Student: The target is a cofilin-2-like protein from Syngnathinae: MAKIVQASGVAVDDEVINLFNDIKKHRKQKAAFFRLSDDKTKIIVDHCMKVMCDDADPFKSFKDMLPKDDCRFIVYDALFDTEDSKNREQMIFISWAPDTATVQKKMIHASSRENIKKLFGLTAEWQVNDLCEVQPEDLAERLSRDTVVCIDGKVLPGKCG

The starting minibinder is: NEESEEEKEVRKYYKEMKEEYKEQLEAFKGNPRKRRELEQEVKSDAEAVKKVIKDPKLRRIFREWFREILRLVRSQ

Predicted complex (target, then binder):
């Protein structure tokens, strides 16, 4: 498994892939955050930001961790119900690039996105640039074409269990 | 007339990106599959930048640069 250096010259740290595979296999972490290293040469794990499987409201915790002026890549392991099926699970790749981040940060973040997404092998993706876009109803649309009624134990607004 | 600090930073990263793509094109000489994959990466990067850069002046600069990179990738 070779490291792929994106055209921007930013590499993906092995720890990023290892953490992703661990989450996929063991499902003990609901969200992991990845960021550009301070010297802007690598995408690394942000160890100060994580949402664990025992969190009472994982989506809210994930949203509350989003930095105002900086970018993150996130993998979120959503457990959800639709009107017709229960206990569906999907990992989704989220790109957080707030409008208030500098152009430099957003540019490097955007040109690294495809590389890291390919390494994870995820097809579900969600680009968000403002907290007003980060709503459970919008996540639901990325998870399924079916009507999602519940995400991580929280019934969506206007839905019934 | 004088470029902003943001415009200077954007030009710096464009130059770095262009050199990296040139290096990959040379590394993939004679490999049409890898060069086609590189073209798809350029297109994907362009779309990703459009989703995060909203200033119209900067967007025009990025469009011009990605168009130039695409010509480079396709000319070989």
């Amino acid at each position: 498994m070779a490291k792929i250096v994106q055209a921007s010259g930013v590499a993906v740290d092995d720890e990023v892939i290892n953490l992703f595979n661990d989450i996929k296999k063991h499902r003990k972490q609901k969200a992991a955050f990845f960021r550009l290293s301070d010297d802007k040469t690598k995408i690394i794990v942000d160890h100060c930001m994580k949402v664990m499987c025992d969190d009472a409201d994982p989506f809210k915790s994930f949203k509350d961790m989003l930095p105002k002026d900086d970018c993150r890549f996130i993998v979120y392991d959503a457990l959800f119900d639709t009107e017709d099926s229960k206990n569906r699970e999907q990992m989704i790749f989220i790109s957080w690039a707030p409008d208030t981040a500098t152009v430099q940060k957003k540019m490097i973040h955007a040109s690294s996105r495809e590389n890291i997404k390919k390494l994870f092998g995820l097809t579900a993706e969600w680009q968000v640039n403002d907290l007003c876009e980060v709503q459970p109803e919008d996540l639901a649309e990325r998870l399924s074409r079916d009507t999602v009624v519940c995400i991580d134990g929280k019934v969506l607004p206007g839905k019934c269990g | 007339n004088e470029e902003s600090e943001e415009e200077k930073e954007v030009r710096k990263y464009y130059k770095e990106m262009k050199e990296e793509y040139k290096e990959q094109l040379e590394a993939f000489k004679g490999n049409p599959r890898k060069r086609r994959e590189l073209e798809q990466e350029v297109k994907s990067d362009a779309e990703a930048v459009k989703k995060v850069i909203k200033d119209p002046k900067l967007r025009r600069i990025f469009r011009e640069w990605f168009r130039e990179i695409l010509r480079l990738v396709r000319s070989q």

Tutor: All structures and binding changes here come from a prediction model, not from lab measurements.

Student: What happens with V10→W, A48→F and V52→W in the binder?

Tutor: The modelled interaction gets much weaker, and the variant cannot be placed reliably on the target. Originally, V10 rests against target V103, A48 against A110, and V52 against A97 and K106. Three large aromatics may overcrowd these close contacts, though none can be blamed individually.

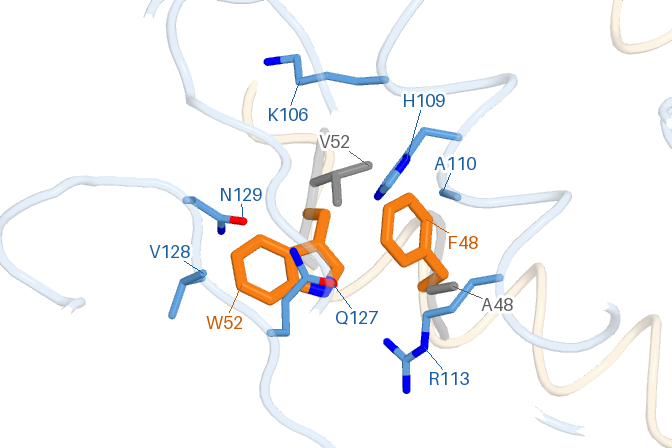
V52→W and A48→F laid onto the starting pose near target K106, A110 and R113, with old side chains gray, new ones orange and target residues blue. In every panel, a dashed line is a polar contact in that particular model; the text counts only contacts that most of the models share.

Student: What about A48→N alone, in the binder's second helix?

Tutor: Predicted affinity rises, and this variant becomes the reference. Asparagine keeps alanine's contact with target A110, reaches R113 and hydrogen-bonds to E114. Binder S44 loses its hydrogen bond to E114, and V52 its backbone bond to K106, but a small amide seems to suit this charged patch well enough to compensate.

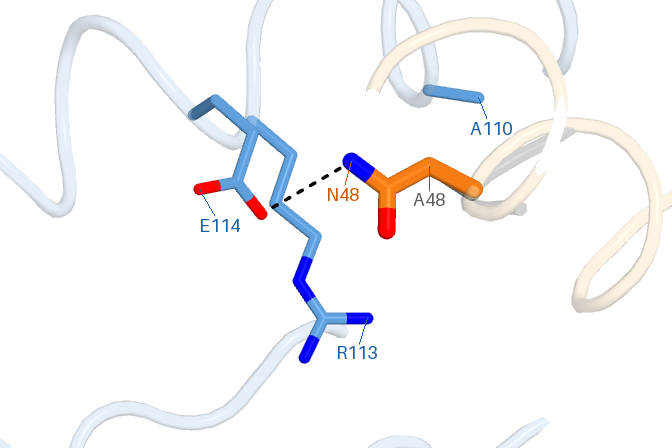
A48→N beside target A110, R113 and E114.

Student: And E9→I, in the first helix?

Tutor: It scores far below the reference, with no dependable binding arrangement. E9 only grazes target Q104, so the contacts do not explain such a drop. Perhaps this edge position prefers a flexible, polar side chain to a branched hydrophobic one.

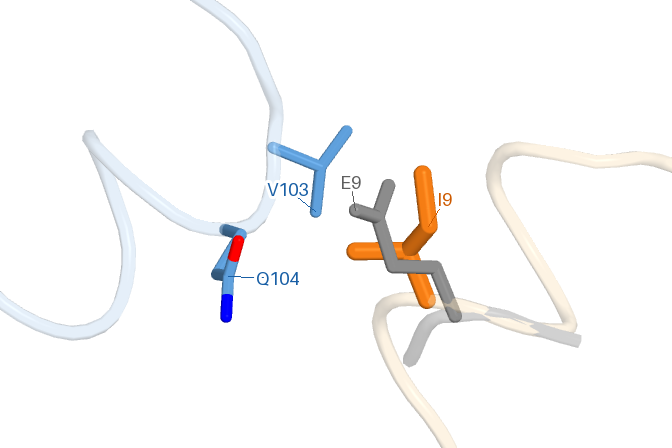
E9→I laid onto the reference pose, near target V103 and Q104.

Student: How do D45→Y and N48→K fare together?

Tutor: Predicted binding is greatly reduced, and the model finds no convincing complex. The pair replaces N48, which bonds to target E114, and puts a large ring at binder position 45, near target S111. Lysine could pair with E114, but it might also be repelled by neighboring R113.

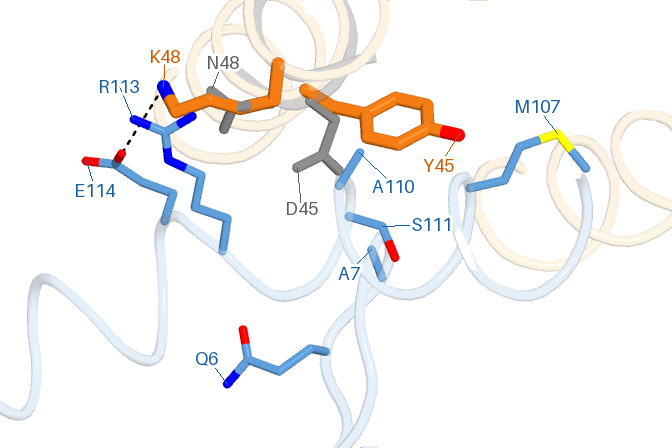
N48→K and D45→Y near target A110, S111, R113 and E114.

Student: What do Q24→I and F62→Y do?

Tutor: Predicted affinity falls. Binder Q24 brushes target V5 and Q6, while isoleucine brushes only Q6. In the third helix, F62 lies against target M107, but tyrosine hardly reaches it. Loosening that hydrophobic contact may contribute, even though binder V49 gains one with A110.

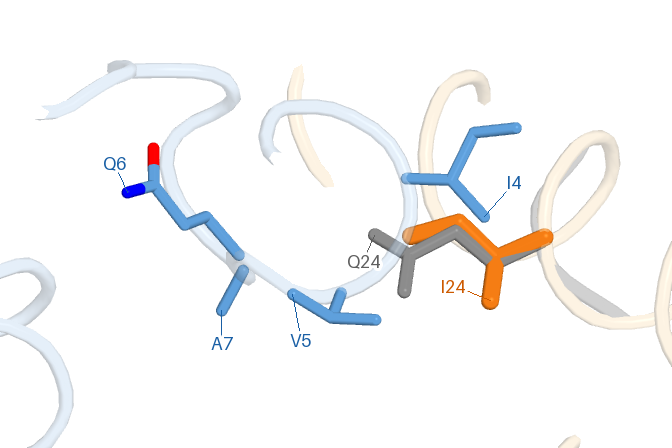
Q24→I beside target I4, V5, Q6 and A7.

Student: What about E41→W, D45→Q and V52→E, all in the second helix?

Tutor: The combination is computed to be strongly unfavorable, leaving the binder's position uncertain. In the reference, E41 skims target V5 and Q6, and V52 nestles against A97 and K106. Burying a charge in valine's place could be costly, but the other two mutations may also matter.

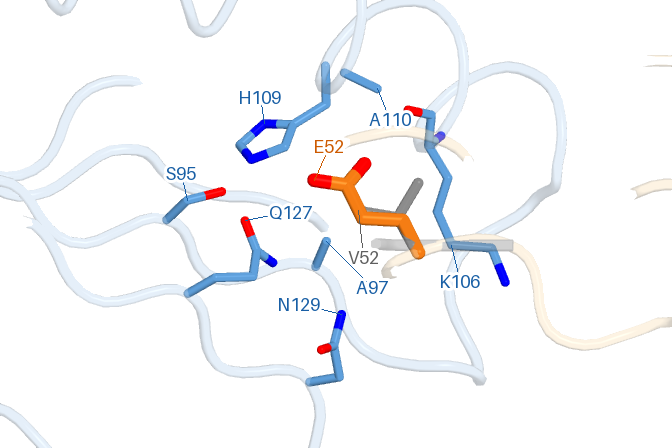
V52→E among target A97, K106 and A110.

Student: And M17→T with N48→Q?

Tutor: The modelled interaction gets weaker. Glutamine hydrogen-bonds to both target R113 and E114, which looks attractive. However, in the first helix, the shorter threonine gives up methionine's contact with target A7 and only grazes Q6. Binder F62 also leaves M107, while Y14 and I53 reach it. Lost packing may outweigh the extra bond.

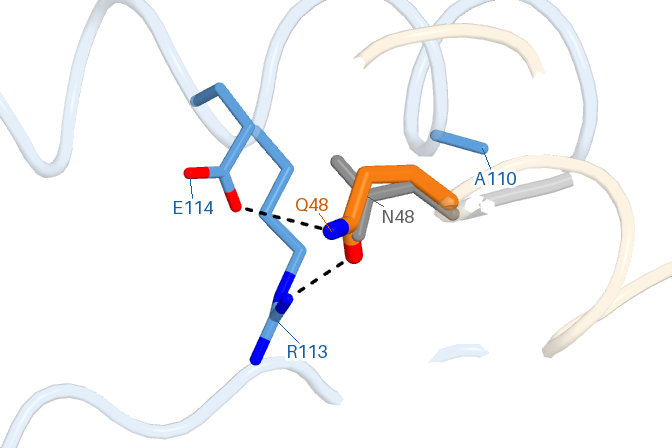
N48→Q beside target A110, R113 and E114.

Student: How does the binder respond to V49→I and K51→Q?

Tutor: Predicted binding is improved, and both mutations enter the reference. K51 puts a positive charge near target R113, which is also positive. Glutamine replaces that likely repulsion with a hydrogen bond and keeps the contacts with Q127 and N129. Position 49 shifts from target M107 to A110, binder N48 gains a bond to R113, and V52 regains its backbone bond to K106. Charge relief is a plausible cause, though isoleucine may share the credit.

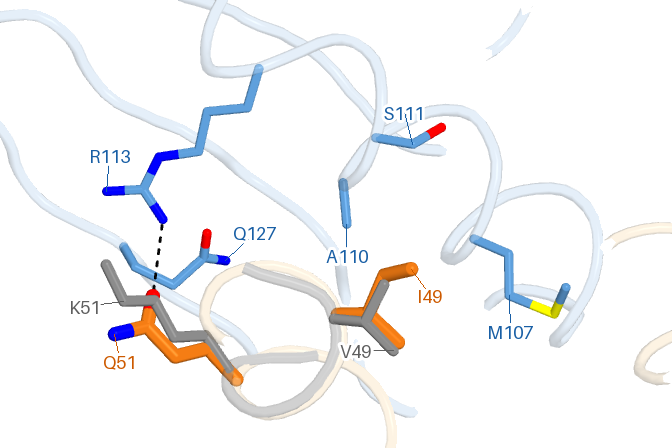
K51→Q and V49→I near target M107, A110, R113 and Q127.

Student: What comes of E6→D and S44→I?

Tutor: Predicted affinity is essentially unchanged, so the reference stays. Aspartate, in the first helix, touches target V103 as glutamate does, and isoleucine, in the second, touches E114 as serine does. Neither finds a new partner.

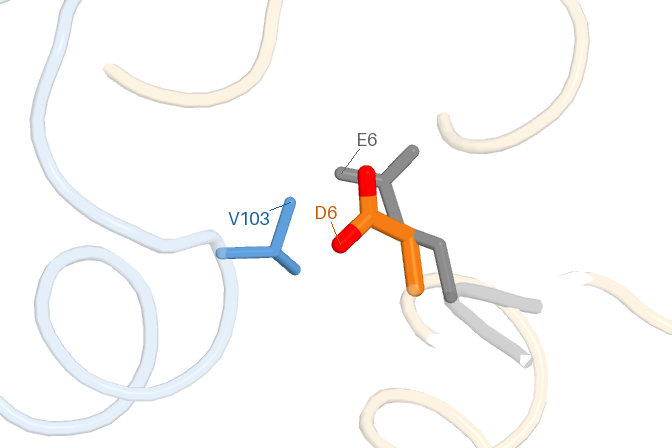
E6→D beside target V103.

Student: And S44→H with V52→I?

Tutor: This variant scores far below the reference. Histidine stays against target E114. Isoleucine keeps valine's neighbors and adds Q127, but loses the backbone hydrogen bond to K106. Binder Q24 also loses its bond to the backbone of target V5. Even one extra carbon at 52 may disturb the fit, although histidine's part cannot be separated.

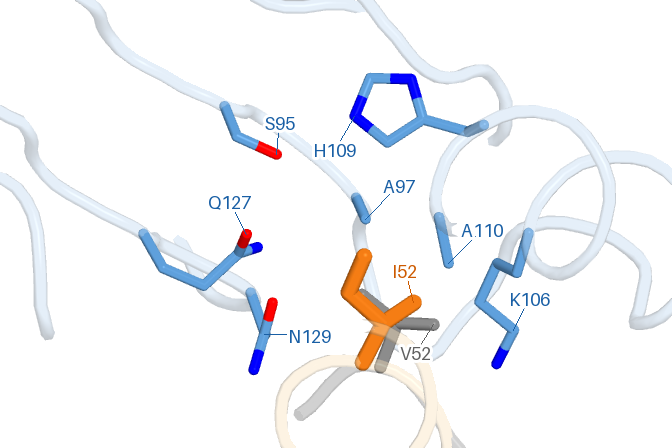
V52→I among target A97, K106, A110 and Q127.

Student: What about E6→Y, Y13→F and N48→Q?

Tutor: Predicted affinity falls sharply, and no trustworthy pose emerges. In the reference, binder E6 meets target V103, Y13 covers M107 and I108, and N48 bonds to R113 and E114. The mutations add bulk, remove a hydroxyl and lengthen an amide, respectively. Both variants containing Q48 lose ground, but neither isolates it.

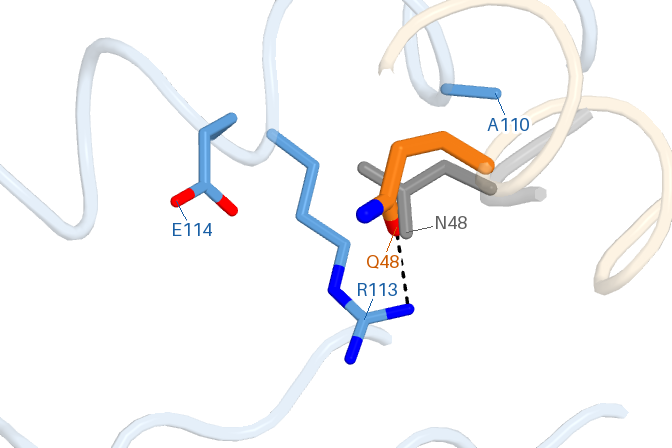
N48→Q with target A110, R113 and E114.

Student: What do E16→K and E20→I do in the first helix?

Tutor: The modelled interaction gets stronger, and the reference takes on both. E16 has no consistent target partner, while lysine lightly touches S8. Isoleucine keeps glutamate's contact with target A7, and binder V10 now meets V103. A hydrocarbon side chain probably suits A7's methyl group better than an acid does, though the charge reversal at 16 could also help.

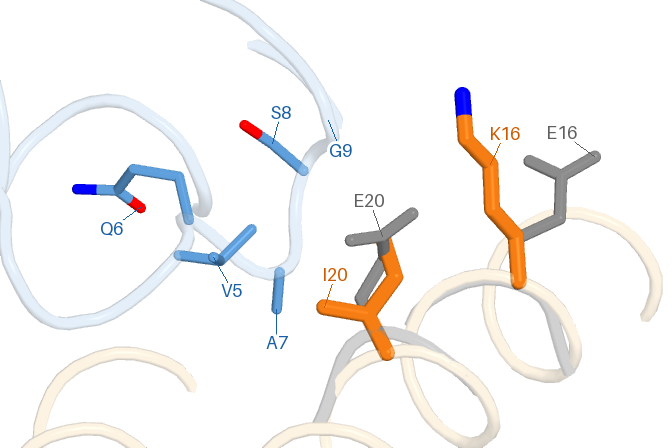
E20→I and E16→K near target A7 and S8.

Student: How about Y13→R, I53→Q and L58→M?

Tutor: Predicted binding stays about level, and none is kept. Arginine retains tyrosine's contacts with target M107 and I108 and its bond to the S8 backbone, but not its bond to S111. Glutamine, in the binder's loop, loses K106, while methionine stays against V103. A new bond from binder E6 to the V103 backbone may help offset the losses.

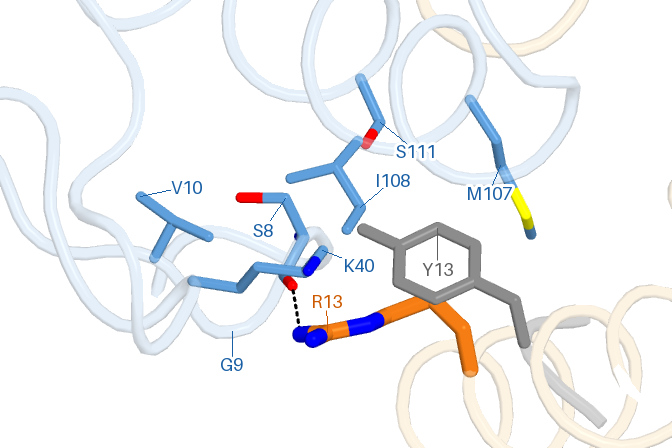
Y13→R near target S8, M107, I108 and S111.

Student: And M17→F with L58→G?

Tutor: The pair is computed to be unfavorable. Phenylalanine adds target S8 and M107 to methionine's contacts with A7 and S111, but glycine abandons leucine's contact with V103 and may destabilize the third helix. Binder Y13 also loses its bond to S111 while gaining one to Q104. Either mutation could be responsible.

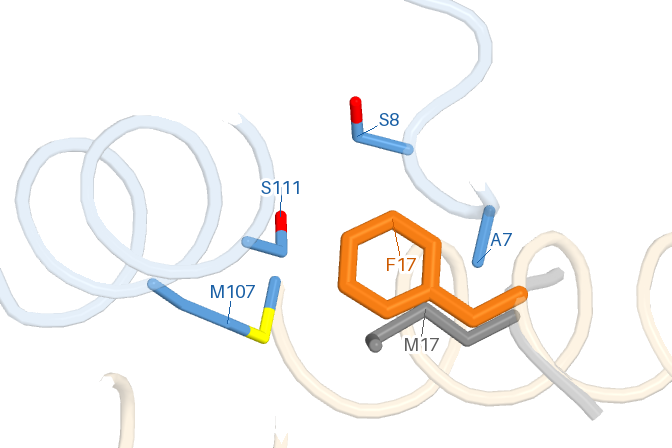
M17→F near target A7, S8, M107 and S111.

Student: What happens with Y13→H, E37→W and F62→L?

Tutor: This variant scores above the reference and replaces it. Histidine loses the bond to the target's S8 backbone but still covers S8, M107 and I108 and bonds to S111. In the second helix, tryptophan lies against target I4, which glutamate scarcely reaches. Leucine preserves the M107 contact, and binder I49 and I53 join it there, although V10 and I53 leave V103. Better coverage of I4 and M107 may explain the gain, with no single mutation isolated.

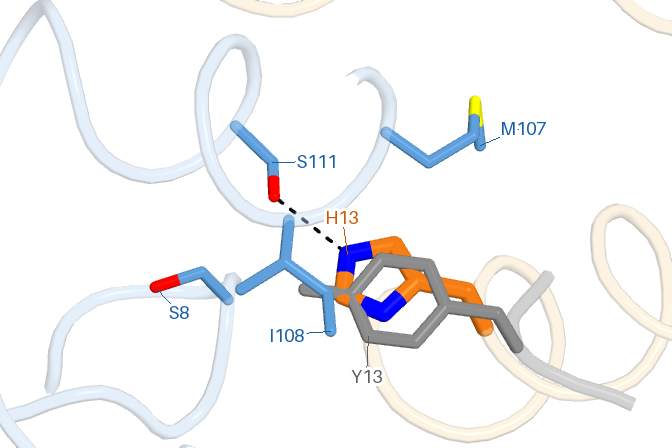
Y13→H beside target S8, M107, I108 and S111.

Student: What about V10→L and N48→H?

Tutor: Predicted affinity holds roughly steady, so neither is adopted. Leucine spans target V103 and M107, where valine reaches only M107. Histidine stays against A110, R113 and E114 without asparagine's hydrogen bonds, while binder S44 picks up a bond to E114. Those N48 bonds appear replaceable, at least in this combination.

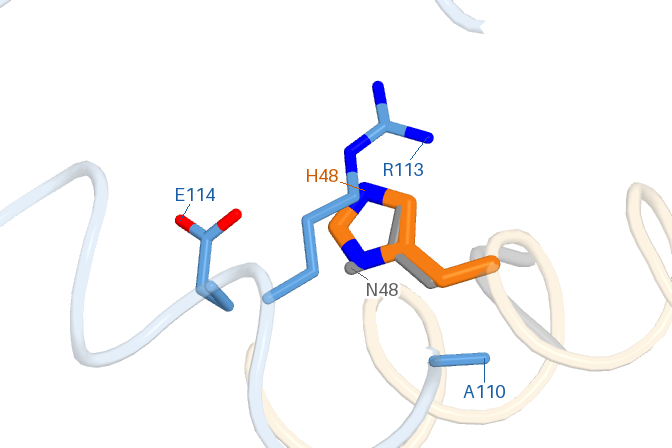
N48→H beside target A110, R113 and E114.

Student: And E6→D with E9→K?

Tutor: Predicted binding is about the same, and the reference stands. Aspartate still meets target V103, and lysine meets Q104 as glutamate does. Given the earlier result with isoleucine, position 9 seems to depend more on a long, polar side chain than on the sign of its charge.

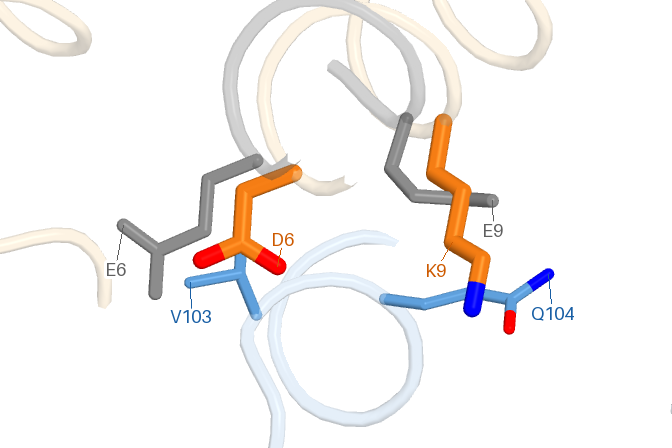
E9→K and E6→D near target V103 and Q104.

Student: How do Q24→M, A27→F and N48→V fare?

Tutor: The modelled interaction gets far weaker. Methionine touches target V5 and Q6 but loses glutamine's bond to the V5 backbone. Position 27 has no lasting target contact either way. Valine keeps asparagine's neighbors but cannot hydrogen-bond to R113 or E114. Binder V52's backbone bond to K106 and K54's salt bridge to D99 also vanish. Losing several polar links together probably matters.

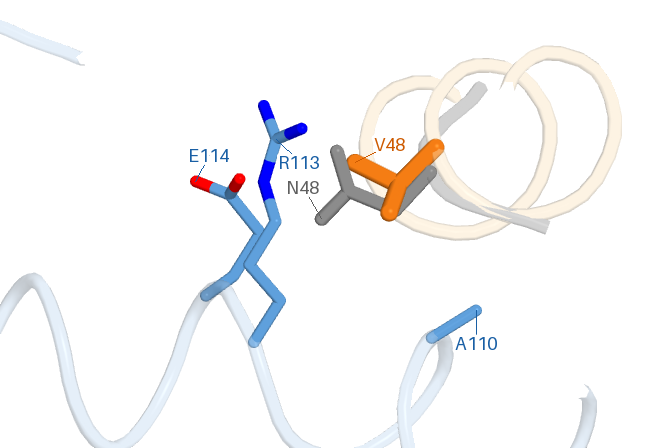
N48→V beside target A110, R113 and E114.

Student: Which design comes out best overall?

Tutor: The one carrying Y13→H, E16→K, E20→I, E37→W, A48→N, V49→I, K51→Q and F62→L. Its predicted binding is far stronger than the start's, with a confidently modelled interface.

Its sequence is: NEESEEEKEVRKHYKKMKEIYKEQLEAFKGNPRKRRWLEQEVKSDAENIKQVIKDPKLRRILREWFREILRLVRSQ

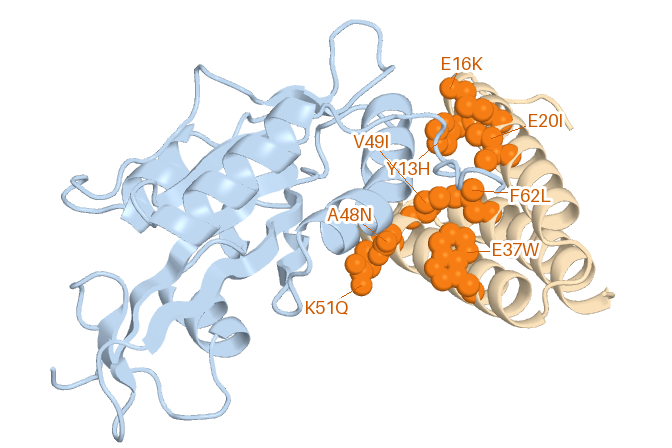
The final complex, with the target pale blue, the binder pale orange and side chains that differ from the start as orange spheres.

Student: What does this target want from a binder?

Tutor: The predictions favor hydrophobic coverage of two areas. On the target helix bearing V103, M107 and A110, binder V10, I49, V52, I53, L58 and L62 supply moderately sized aliphatic side chains, while H13 combines packing with a hydrogen bond to S111. On the target's N-terminal loop, binder M17, I20 and Y21 surround A7, and F28 and W37 cover I4.

Around those areas, they favor polar partners: neutral amides at binder 48 and 51 facing target R113 and E114, Q24 bonding to the V5 backbone, and K54 pairing with D99. Binder positions 6 and 44 tolerate some change.

They argue against isoleucine at binder 9. More tentatively, since these mutations come in groups, they disfavor bulk or charge in place of V52, a positive charge beside target R113, hydrophobic residues at 24 or 48, and shrinking M17 or L58.